The target is a helix-turn-helix domain-containing protein from Bacillales.

Target sequence: MEYTNIQKIEDVILKTLNSALNNGLVKEWLSLSEAAKYIGVSYNTFIKFRHMGLKVCEIDGIKRVSRKEIDSFLESHSF

Starting antibody Fv, numbered sequentially along each chain: VH: EVKLVESGGGLVQPGGSLRLSCATSGFTFSDYNMAWVRQPPGKALEWLAFIDNDPKEPTTDYSASVKGRFTISRDNSQSILYLQMNTLRAEDSATYYCARISPNLGVMDYWGQGTLVTVSA VL: QVLMTQTPLSLPVSLGDQASISCRSSQSLQFLKGFIDLEWYLQKPGQSPKLLIYKASDRASGVPDRFSGSGSGTDFTLKISRVEAEDLGVYYCFQDLQTPPTFGGGTKLEIK

The predicted pose of the binder on its target:
Amino acid sequence: MEYTNIQKIEDVILKTLNSALNNGLVKEWLSLSEAAKYIGVSYNTFIKFRHMGLKVCEIDGIKRVSRKEIDSFLESHSF
Amino acid sequence: EVKLVESGGGLVQPGGSLRLSCATSGFTFSDYNMAWVRQPPGKALEWLAFIDNDPKEPTTDYSASVKGRFTISRDNSQSILYLQMNTLRAEDSATYYCARISPNLGVMDYWGQGTLVTVSA
Amino acid sequence: QVLMTQTPLSLPVSLGDQASISCRSSQSLQFLKGFIDLEWYLQKPGQSPKLLIYKASDRASGVPDRFSGSGSGTDFTLKISRVEAEDLGVYYCFQDLQTPPTFGGGTKLEIK
Repeated sequence: MEYTNIQKIEDVILKTLNSALNNGLVKEWLSLSEAAKYIGVSYNTFIKFRHMGLKVCEIDGIKRVSRKEIDSFLESHSF
Repeated sequence: EVKLVESGGGLVQPGGSLRLSCATSGFTFSDYNMAWVRQPPGKALEWLAFIDNDPKEPTTDYSASVKGRFTISRDNSQSILYLQMNTLRAEDSATYYCARISPNLGVMDYWGQGTLVTVSA
Repeated sequence: QVLMTQTPLSLPVSLGDQASISCRSSQSLQFLKGFIDLEWYLQKPGQSPKLLIYKASDRASGVPDRFSGSGSGTDFTLKISRVEAEDLGVYYCFQDLQTPPTFGGGTKLEIK
């Protein structure tokens, strides 16, 4: 891969990250699927965390979890 | 008594389709997430697919080996789990198990007896 | 993808012996304090699999206390203190921490 192709790949990555930050992909309230990805675990393992005390908001069947709740849960269960 | 019974297996040619069913009883089906796991003859278990219990738009997940070809679905009113298998290949020959996933522990605590799928020309 | 390596592939025993089965994961299965995402399943001859152990060491309902699970990080062990005829079959370890969930290759416990 020539240097120019590597530079193009780096540029695409940086532009994608900046767009995500500017367009609000840094959101406080996540779907359960987004929460699993945020934590870095499988969806089924995320569901196990609800049994361990991770709080999920549910209104009219819509389920959301805040990044603050996730971070607090992870911090309280860290080594 | 918790019971899961798979059906719909059989002999099919490569490129064909089958729909597997998992009839359940003895528990409130709509409270449980569900999975499919297969086992080729004489070989290890392979996890295939997952579906949660959301009544409107359940979350699904698939192994790379079947993604795009297989579709997991459920009918909560009939307490039946399904696996639609399209574009079947010889390597899909296996016994297919359904399993329920406990809501508290997230483990496959009950499995069906399995249904055999044979893909051969 | 998390590779789960089981040893031995086959474990011949006499009834009453202690048996020990190993499972090694390619990544740590210990993500949080108090949580290890490692399960053991037994598939008896001609039957579907049944859950034995979850969280590396907790016995499922109805599992006799002669079964014990242990381990942390990437190395896990299932022990059977006194093998009985009903314990024969293939044992699988399983992880569900990372997608896709994966089984080990299995360990067949059989009579000498």

All structures and effects described here are predictions from a model, and none has been checked by experiment.

The starting antibody serves as our template, and the first mutant is heavy-chain F50S/light-chain Q30F. Heavy-chain Phe50, in CDR-H2, rests against target Tyr43 and Asn44, while light-chain Gln30, in CDR-L1, lies against target Phe79. The model says the pair weakens the interface, so the template stays. Neither new residue keeps a steady contact. Serine is probably too short to replace the ring, though either mutation could be responsible.

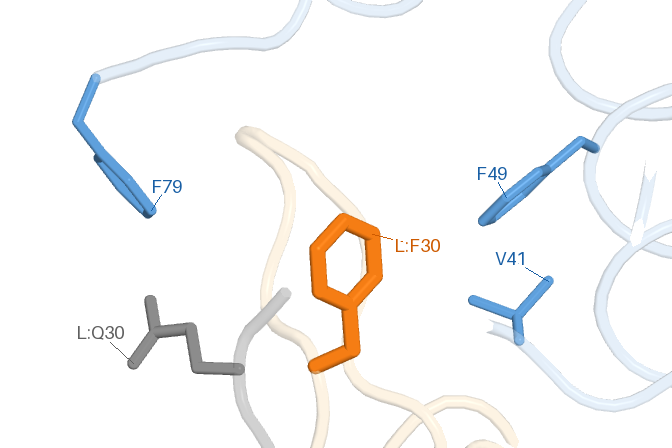
Light-chain Q30F near target Val41, Phe49 and Phe79, with the old side chain gray, the new one orange and the target blue. Dashes in these pictures mark polar contacts in a single prediction; only those that persist from model to model count as bonds in the text.

Next comes heavy-chain L105F with light-chain D37E/D96L. Heavy-chain Leu105 only grazes target Lys48. Light-chain Asp37 forms a salt bridge with that lysine and a hydrogen bond to target Thr45, and light-chain Asp96, in CDR-L3, hydrogen-bonds to target Ser42, Asn44 and Thr45. Incorporating these mutations is predicted to reduce affinity sharply. The model cannot place the mutant reliably, so its contacts are unknown. Plausibly, this polar patch suffers when one acid is lengthened and the other becomes a hydrocarbon.

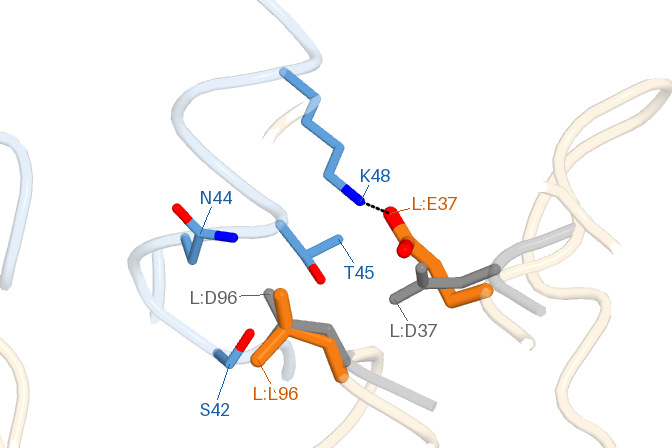
Light-chain D96L and D37E with target Ser42, Asn44, Thr45 and Lys48.

Heavy-chain N33L/I101F with light-chain D96Y changes the same Asp96, along with two heavy-chain residues that brush target Ile47 and Asn44, respectively. As a variant of the template, this is a weaker predicted binder. Heavy-chain Phe101 now leans on target Asn44, while heavy-chain Leu33 stays marginal. Light-chain Tyr96 keeps the backbone hydrogen bonds but loses those of the side chain, and light-chain Asp37 lets go of target Thr45. Added packing seems a poor exchange for these bonds.

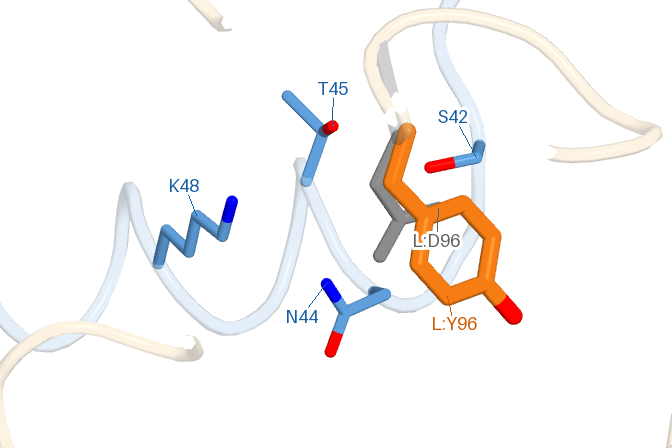
Light-chain D96Y with target Ser42, Asn44, Thr45 and Lys48.

Heavy-chain F50W/L105V with light-chain F31W enlarges two rings and trims the leucine near target Lys48. Heavy-chain Phe50 covers target Tyr43 and Asn44, and light-chain Phe31 sits against target Ile39, Val41 and Phe49. The model says the mutant weakens the interface. Light-chain Trp31 additionally reaches target Leu74, but heavy-chain Trp50 loses target Asn44, and heavy-chain Val105 makes only glancing contacts. A larger ring may touch more without fitting better.

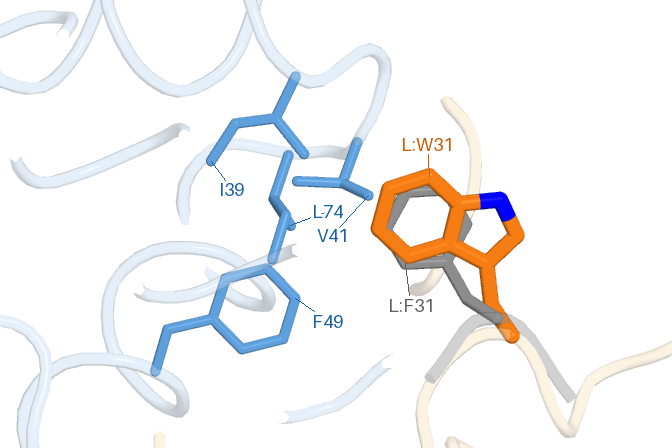
Light-chain F31W with target Ile39, Val41, Phe49 and Leu74.

Now take heavy-chain D52L/light-chain L97Y. Heavy-chain Asp52 lies against target Tyr43 and hydrogen-bonds to it, while light-chain Leu97 pairs backbone to backbone with target Ser42. Incorporating both is expected to reduce affinity greatly. No dependable complex emerges. Leucine cannot supply a side-chain hydrogen bond, and tyrosine might disturb the backbone pairing, but the two effects cannot be separated.

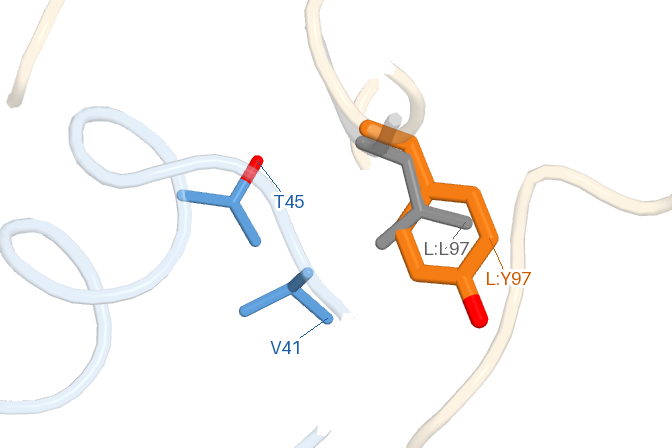
Light-chain L97Y with target Val41 and Thr45.

Light-chain F31E/L97T alters the ring beside target Ile39, Val41 and Phe49, and the residue paired with target Ser42. As a variant of the template, it is a much weaker binder in the model. Its placement is again uncertain. One likely cost is putting a carboxylate against a hydrophobic surface, where nothing repays the loss of its surrounding water.

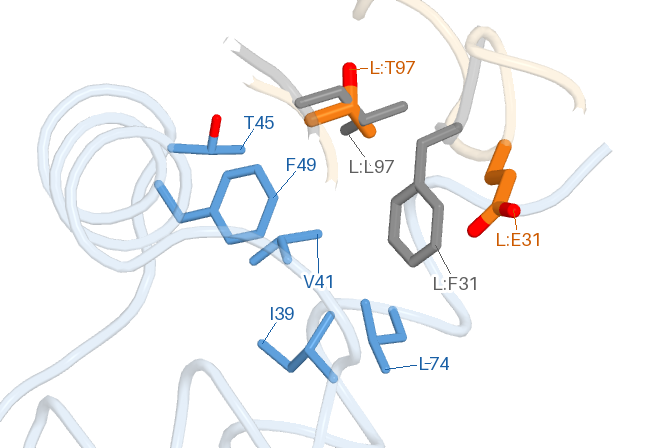
Light-chain F31E and L97T with target Ile39, Val41, Thr45, Phe49 and Leu74.

Light-chain D96G/L97H replaces two CDR-L3 neighbors that together hydrogen-bond to target Ser42, Asn44 and Thr45. The model says this weakens the interface, and it offers no trustworthy arrangement of the complex. Glycine removes the carboxylate and adds flexibility, which may loosen a loop that depends on well-positioned backbone groups.

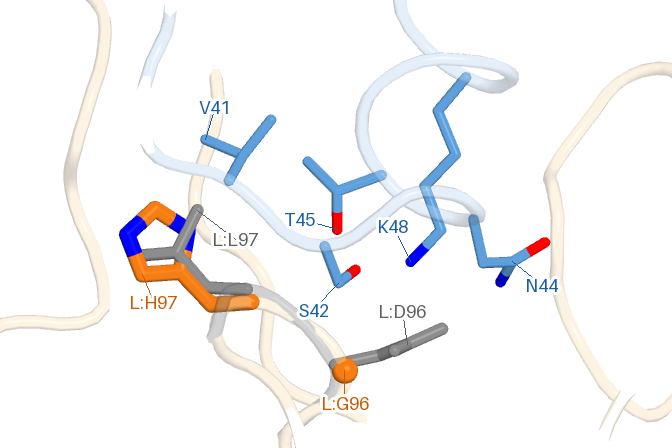
Light-chain D96G and L97H, laid onto the template's pose, with target Val41, Ser42, Asn44, Thr45 and Lys48.

Heavy-chain T59N is a single mutation in CDR-H2, where threonine touches target Tyr43. Incorporating it is predicted to leave affinity about the same, and the template is kept. Asparagine retains the contact and adds a hydrogen bond to the tyrosine. Such a bond may gain little when it merely replaces one with water.

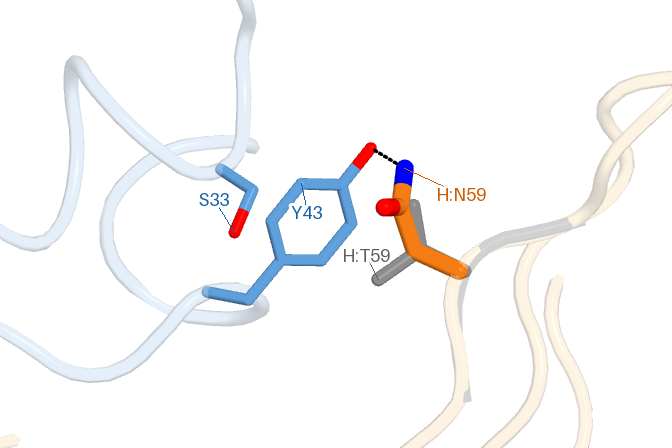
Heavy-chain T59N with target Ser33 and Tyr43.

Light-chain D37Y/D96H/T99S changes both aspartates facing target Ser42, Asn44, Thr45 and Lys48, plus a threonine at the fringe of target Ser42. As a variant of the template, it is predicted to be a far weaker binder. The model finds no convincing way to seat it. Replacing two compact acids with rings probably dismantles the polar network, including one salt bridge to the lysine.

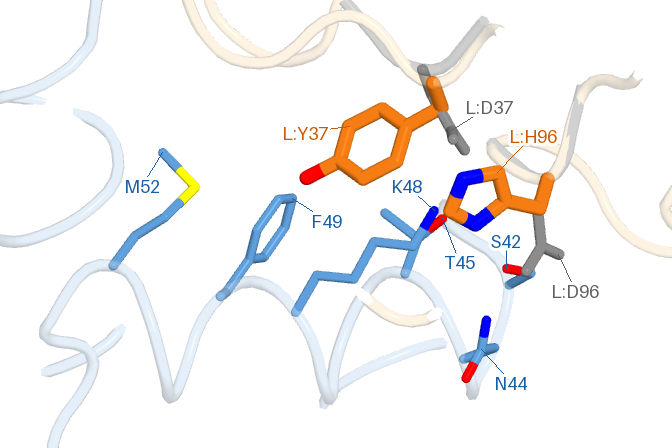
Light-chain D96H and D37Y, laid onto the template's pose, with target Ser42, Asn44, Thr45, Lys48, Phe49 and Met52.

Light-chain Q98H replaces a glutamine that hydrogen-bonds to the backbone of target Gly40. The model says it weakens the interface. Histidine loses that bond and only skims target Ser42, although light-chain Asp96 and Leu97 gain hydrogen bonds to target Thr45. With both gains and losses, the contacts do not clearly explain the result.

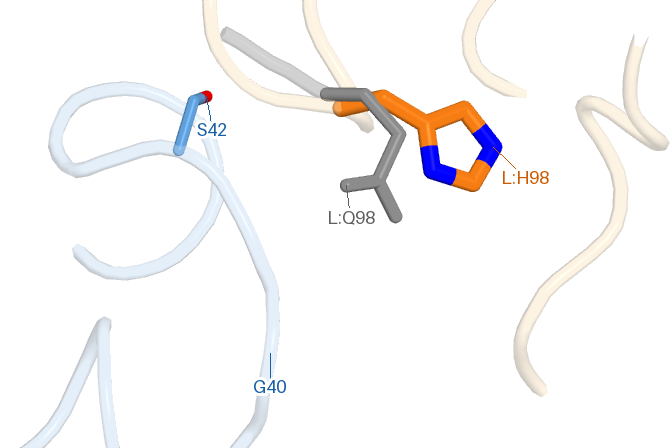
Light-chain Q98H with target Gly40 and Ser42.

Heavy-chain T59F returns to the threonine beside target Tyr43. Incorporating it is predicted to boost affinity, and this mutant becomes the template. Phenylalanine keeps the tyrosine contact and extends to target Ser33. Since asparagine made little difference, a broad ring probably suits this spot better than an extra hydrogen bond does.

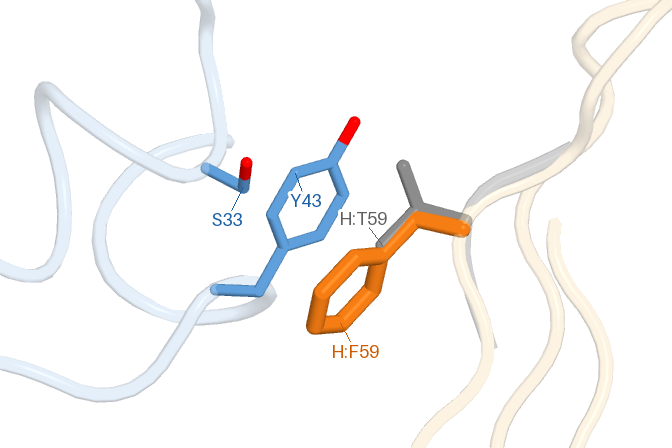
Heavy-chain T59F with target Ser33 and Tyr43.

On this background comes heavy-chain N33F/N104E with light-chain F31I. Heavy-chain Asn33, in CDR-H1, hardly reaches target Ile47, heavy-chain Asn104 touches target His51, and light-chain Phe31 meets target Ile39, Val41 and Phe49. As a variant of the template, this is a stronger predicted binder, and all three mutations are carried forward. Heavy-chain Phe33 settles against the isoleucine, and heavy-chain Glu104 stays beside the histidine. Light-chain Ile31 makes only faint contacts, light-chain Glu39 loses its salt bridge to target Lys48, and light-chain Asp96 packs less against target Asn44. The new hydrophobic contact may outweigh these losses, but no mutation is tested alone.

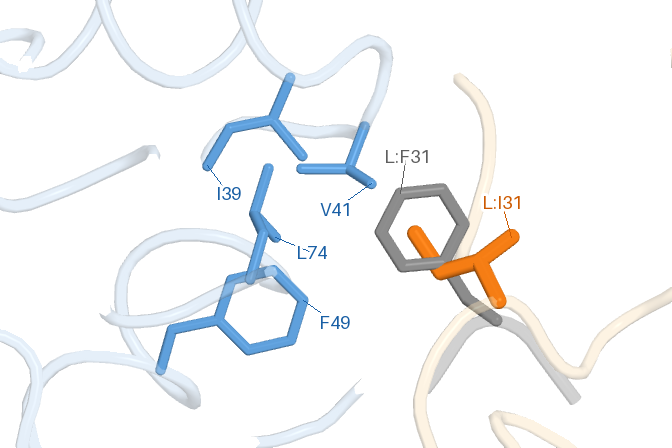
Light-chain F31I with target Ile39, Val41, Phe49 and Leu74.

Heavy-chain F59L/I101V with light-chain Q98A shrinks three side chains. In order, they lie against target Ser33 and Tyr43, graze target Asn44, and hydrogen-bond to target Gly40. The model says the combination greatly weakens the interface. Both heavy-chain replacements keep the same partners, light-chain Ala98 loses the hydrogen bond, and the salt bridge from light-chain Glu39 returns. The missing ring and bond may both matter, yet these modest changes hardly explain so large a drop.

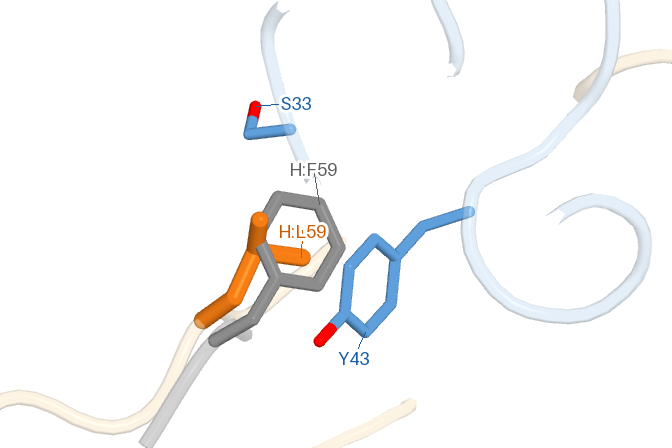
Heavy-chain F59L with target Ser33 and Tyr43.

Heavy-chain D52N/G106V changes the aspartate hydrogen-bonded to target Tyr43 and a CDR-H3 glycine whose backbone bonds to target Asn44. Incorporating the pair is expected to boost affinity, making it the new template. Heavy-chain Asn52 preserves its bond, while heavy-chain Val106 trades the backbone bond for packing against target Asn44, Ile47 and Lys48. Heavy-chain Phe33 now reaches target Tyr43, and heavy-chain Lys56 engages target Asp60 and Gly61. However, heavy-chain Glu104 packs less against target His51, and light-chain Gln98 releases target Gly40. Valine plausibly fills empty space, though removing the charge at position 52 may also help.

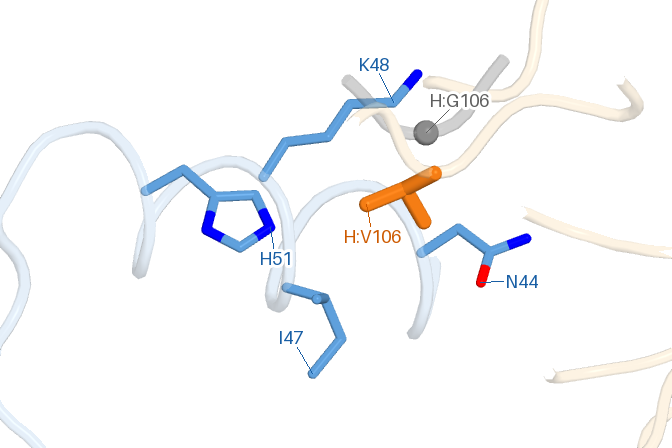
Heavy-chain G106V with target Asn44, Ile47, Lys48 and His51.

Heavy-chain F59Y adds a hydroxyl to the ring touching target Ser33 and Tyr43. As a variant of the template, it is predicted to be about equally effective, so phenylalanine stays. Tyrosine keeps both contacts and gains no hydrogen bond, suggesting that the ring does the work.

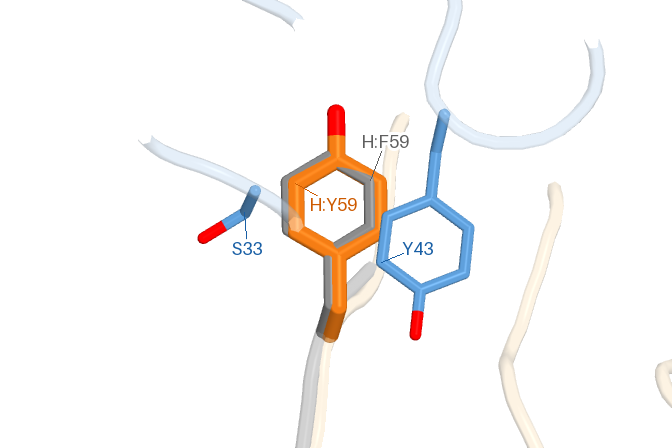
Heavy-chain F59Y with target Ser33 and Tyr43.

Consider heavy-chain F50G with light-chain L32Q/K33R. Heavy-chain Phe50 contacts target Tyr43 and Asn44, and light-chain Leu32 nestles among target Phe49, Phe73, Leu74 and His77. Light-chain Lys33 lies along target His77 and Phe79, pairing with the histidine's backbone. The model says this mutant weakens the interface. Glycine makes no lasting contact, glutamine touches only target Met52 and His77, and arginine loses the backbone pairing. Light-chain Ile31 gains contact with target Phe49, but that apparently cannot offset lost packing in both chains.

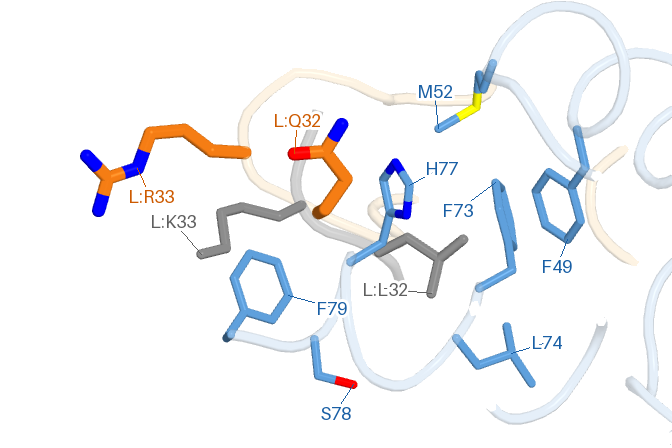
Light-chain L32Q and K33R with target Phe49, Met52, Phe73, Leu74, His77, Ser78 and Phe79.

Heavy-chain N52D/F59T/P103K restores two starting residues beside target Tyr43 and replaces a proline whose backbone hydrogen-bonds to target His51. Incorporating these is predicted to reduce affinity. The bonds to the tyrosine and histidine survive, and light-chain Gln98 regains target Gly40, but heavy-chain Thr59 no longer reaches target Ser33. Heavy-chain Asp54 loses a salt bridge to target Lys63, and heavy-chain Lys56 leaves target Asp60 and Gly61. Giving up the ring probably contributes, given its earlier benefit alone.

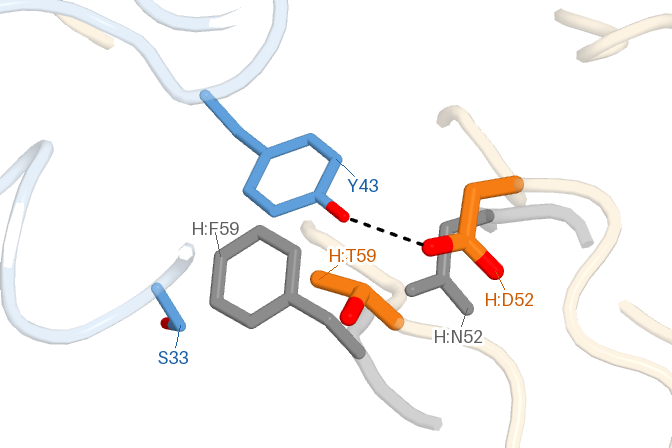
Heavy-chain F59T and N52D with target Ser33 and Tyr43.

Heavy-chain N52F/E104Y with light-chain D37Q alters, in order, a hydrogen-bond partner of target Tyr43, a residue whose backbone bonds to target His51, and an acid paired with target Lys48. As a variant of the template, it is a much weaker predicted binder. The histidine bond persists and heavy-chain Val106 gains a backbone bond to the lysine, but the tyrosine hydrogen bond and the salt bridge disappear. Heavy-chain Phe33 also loses target Tyr43, and heavy-chain Lys56 and Glu57 lose target Ile62. The lost polar pairings are likely causes, perhaps compounded by crowding from the ring at position 52.

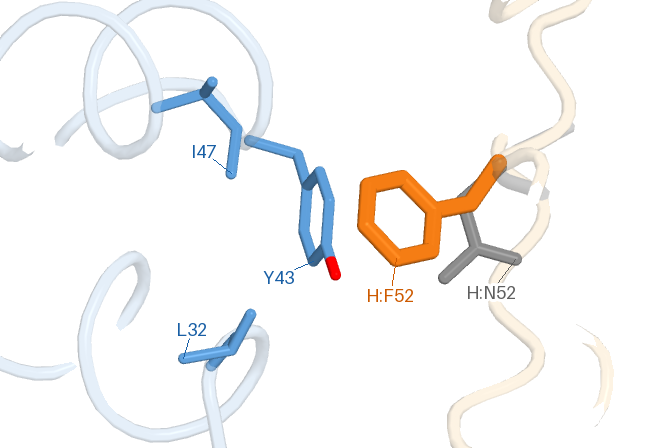
Heavy-chain N52F with target Leu32, Tyr43 and Ile47.

The best design overall therefore carries heavy-chain N33F/D52N/T59F/N104E/G106V and light-chain F31I. It is predicted to bind far better than the starting antibody, and the model is confident of its interface.

Final sequence: VH: EVKLVESGGGLVQPGGSLRLSCATSGFTFSDYFMAWVRQPPGKALEWLAFINNDPKEPFTDYSASVKGRFTISRDNSQSILYLQMNTLRAEDSATYYCARISPELVVMDYWGQGTLVTVSA VL: QVLMTQTPLSLPVSLGDQASISCRSSQSLQILKGFIDLEWYLQKPGQSPKLLIYKASDRASGVPDRFSGSGSGTDFTLKISRVEAEDLGVYYCFQDLQTPPTFGGGTKLEIK

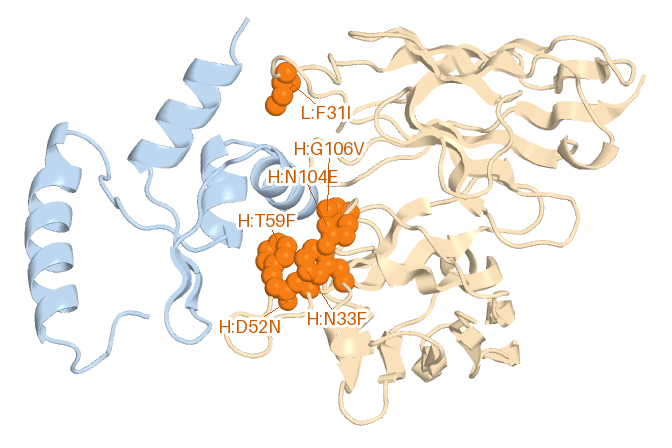
The whole final complex, with the target pale blue, the antibody pale orange and the side chains that differ from the start as orange spheres.

On the heavy chain, the predictions favor surrounding target Tyr43 and Ile47 with hydrophobic side chains: phenylalanine at 33 and 50, phenylalanine or tyrosine at 59, and valine at 106. Of these, only the ring at 59 is tested alone. They also favor a small hydrogen-bonding residue such as asparagine at 52. In the final model, heavy-chain Asp54, Lys56 and Glu57 form salt bridges with target Lys63, Asp60 and Arg64, respectively, while the backbone of heavy-chain residues 103 and 104 holds target His51.

On the light chain, the favored design keeps Leu32 and Phe35 against the hydrophobic surface around target Phe49, with Lys33 along target His77 and Phe79. It sets light-chain Asp37 and Glu39 opposite target Lys48, and uses light-chain Asp96 and the backbone of Leu97 to hydrogen-bond to the patch of target Ser42, Asn44 and Thr45.

Although the evidence comes mostly from combined mutations, the predictions argue against replacing light-chain Asp37, Asp96, Leu97 or Gln98, placing a charge at light-chain 31, or making light-chain 32 polar. They likewise disfavor shrinking or enlarging heavy-chain Phe50 and making heavy-chain 52 hydrophobic. Overall, they favor adding packing where small heavy-chain residues leave room while preserving the central polar pairings.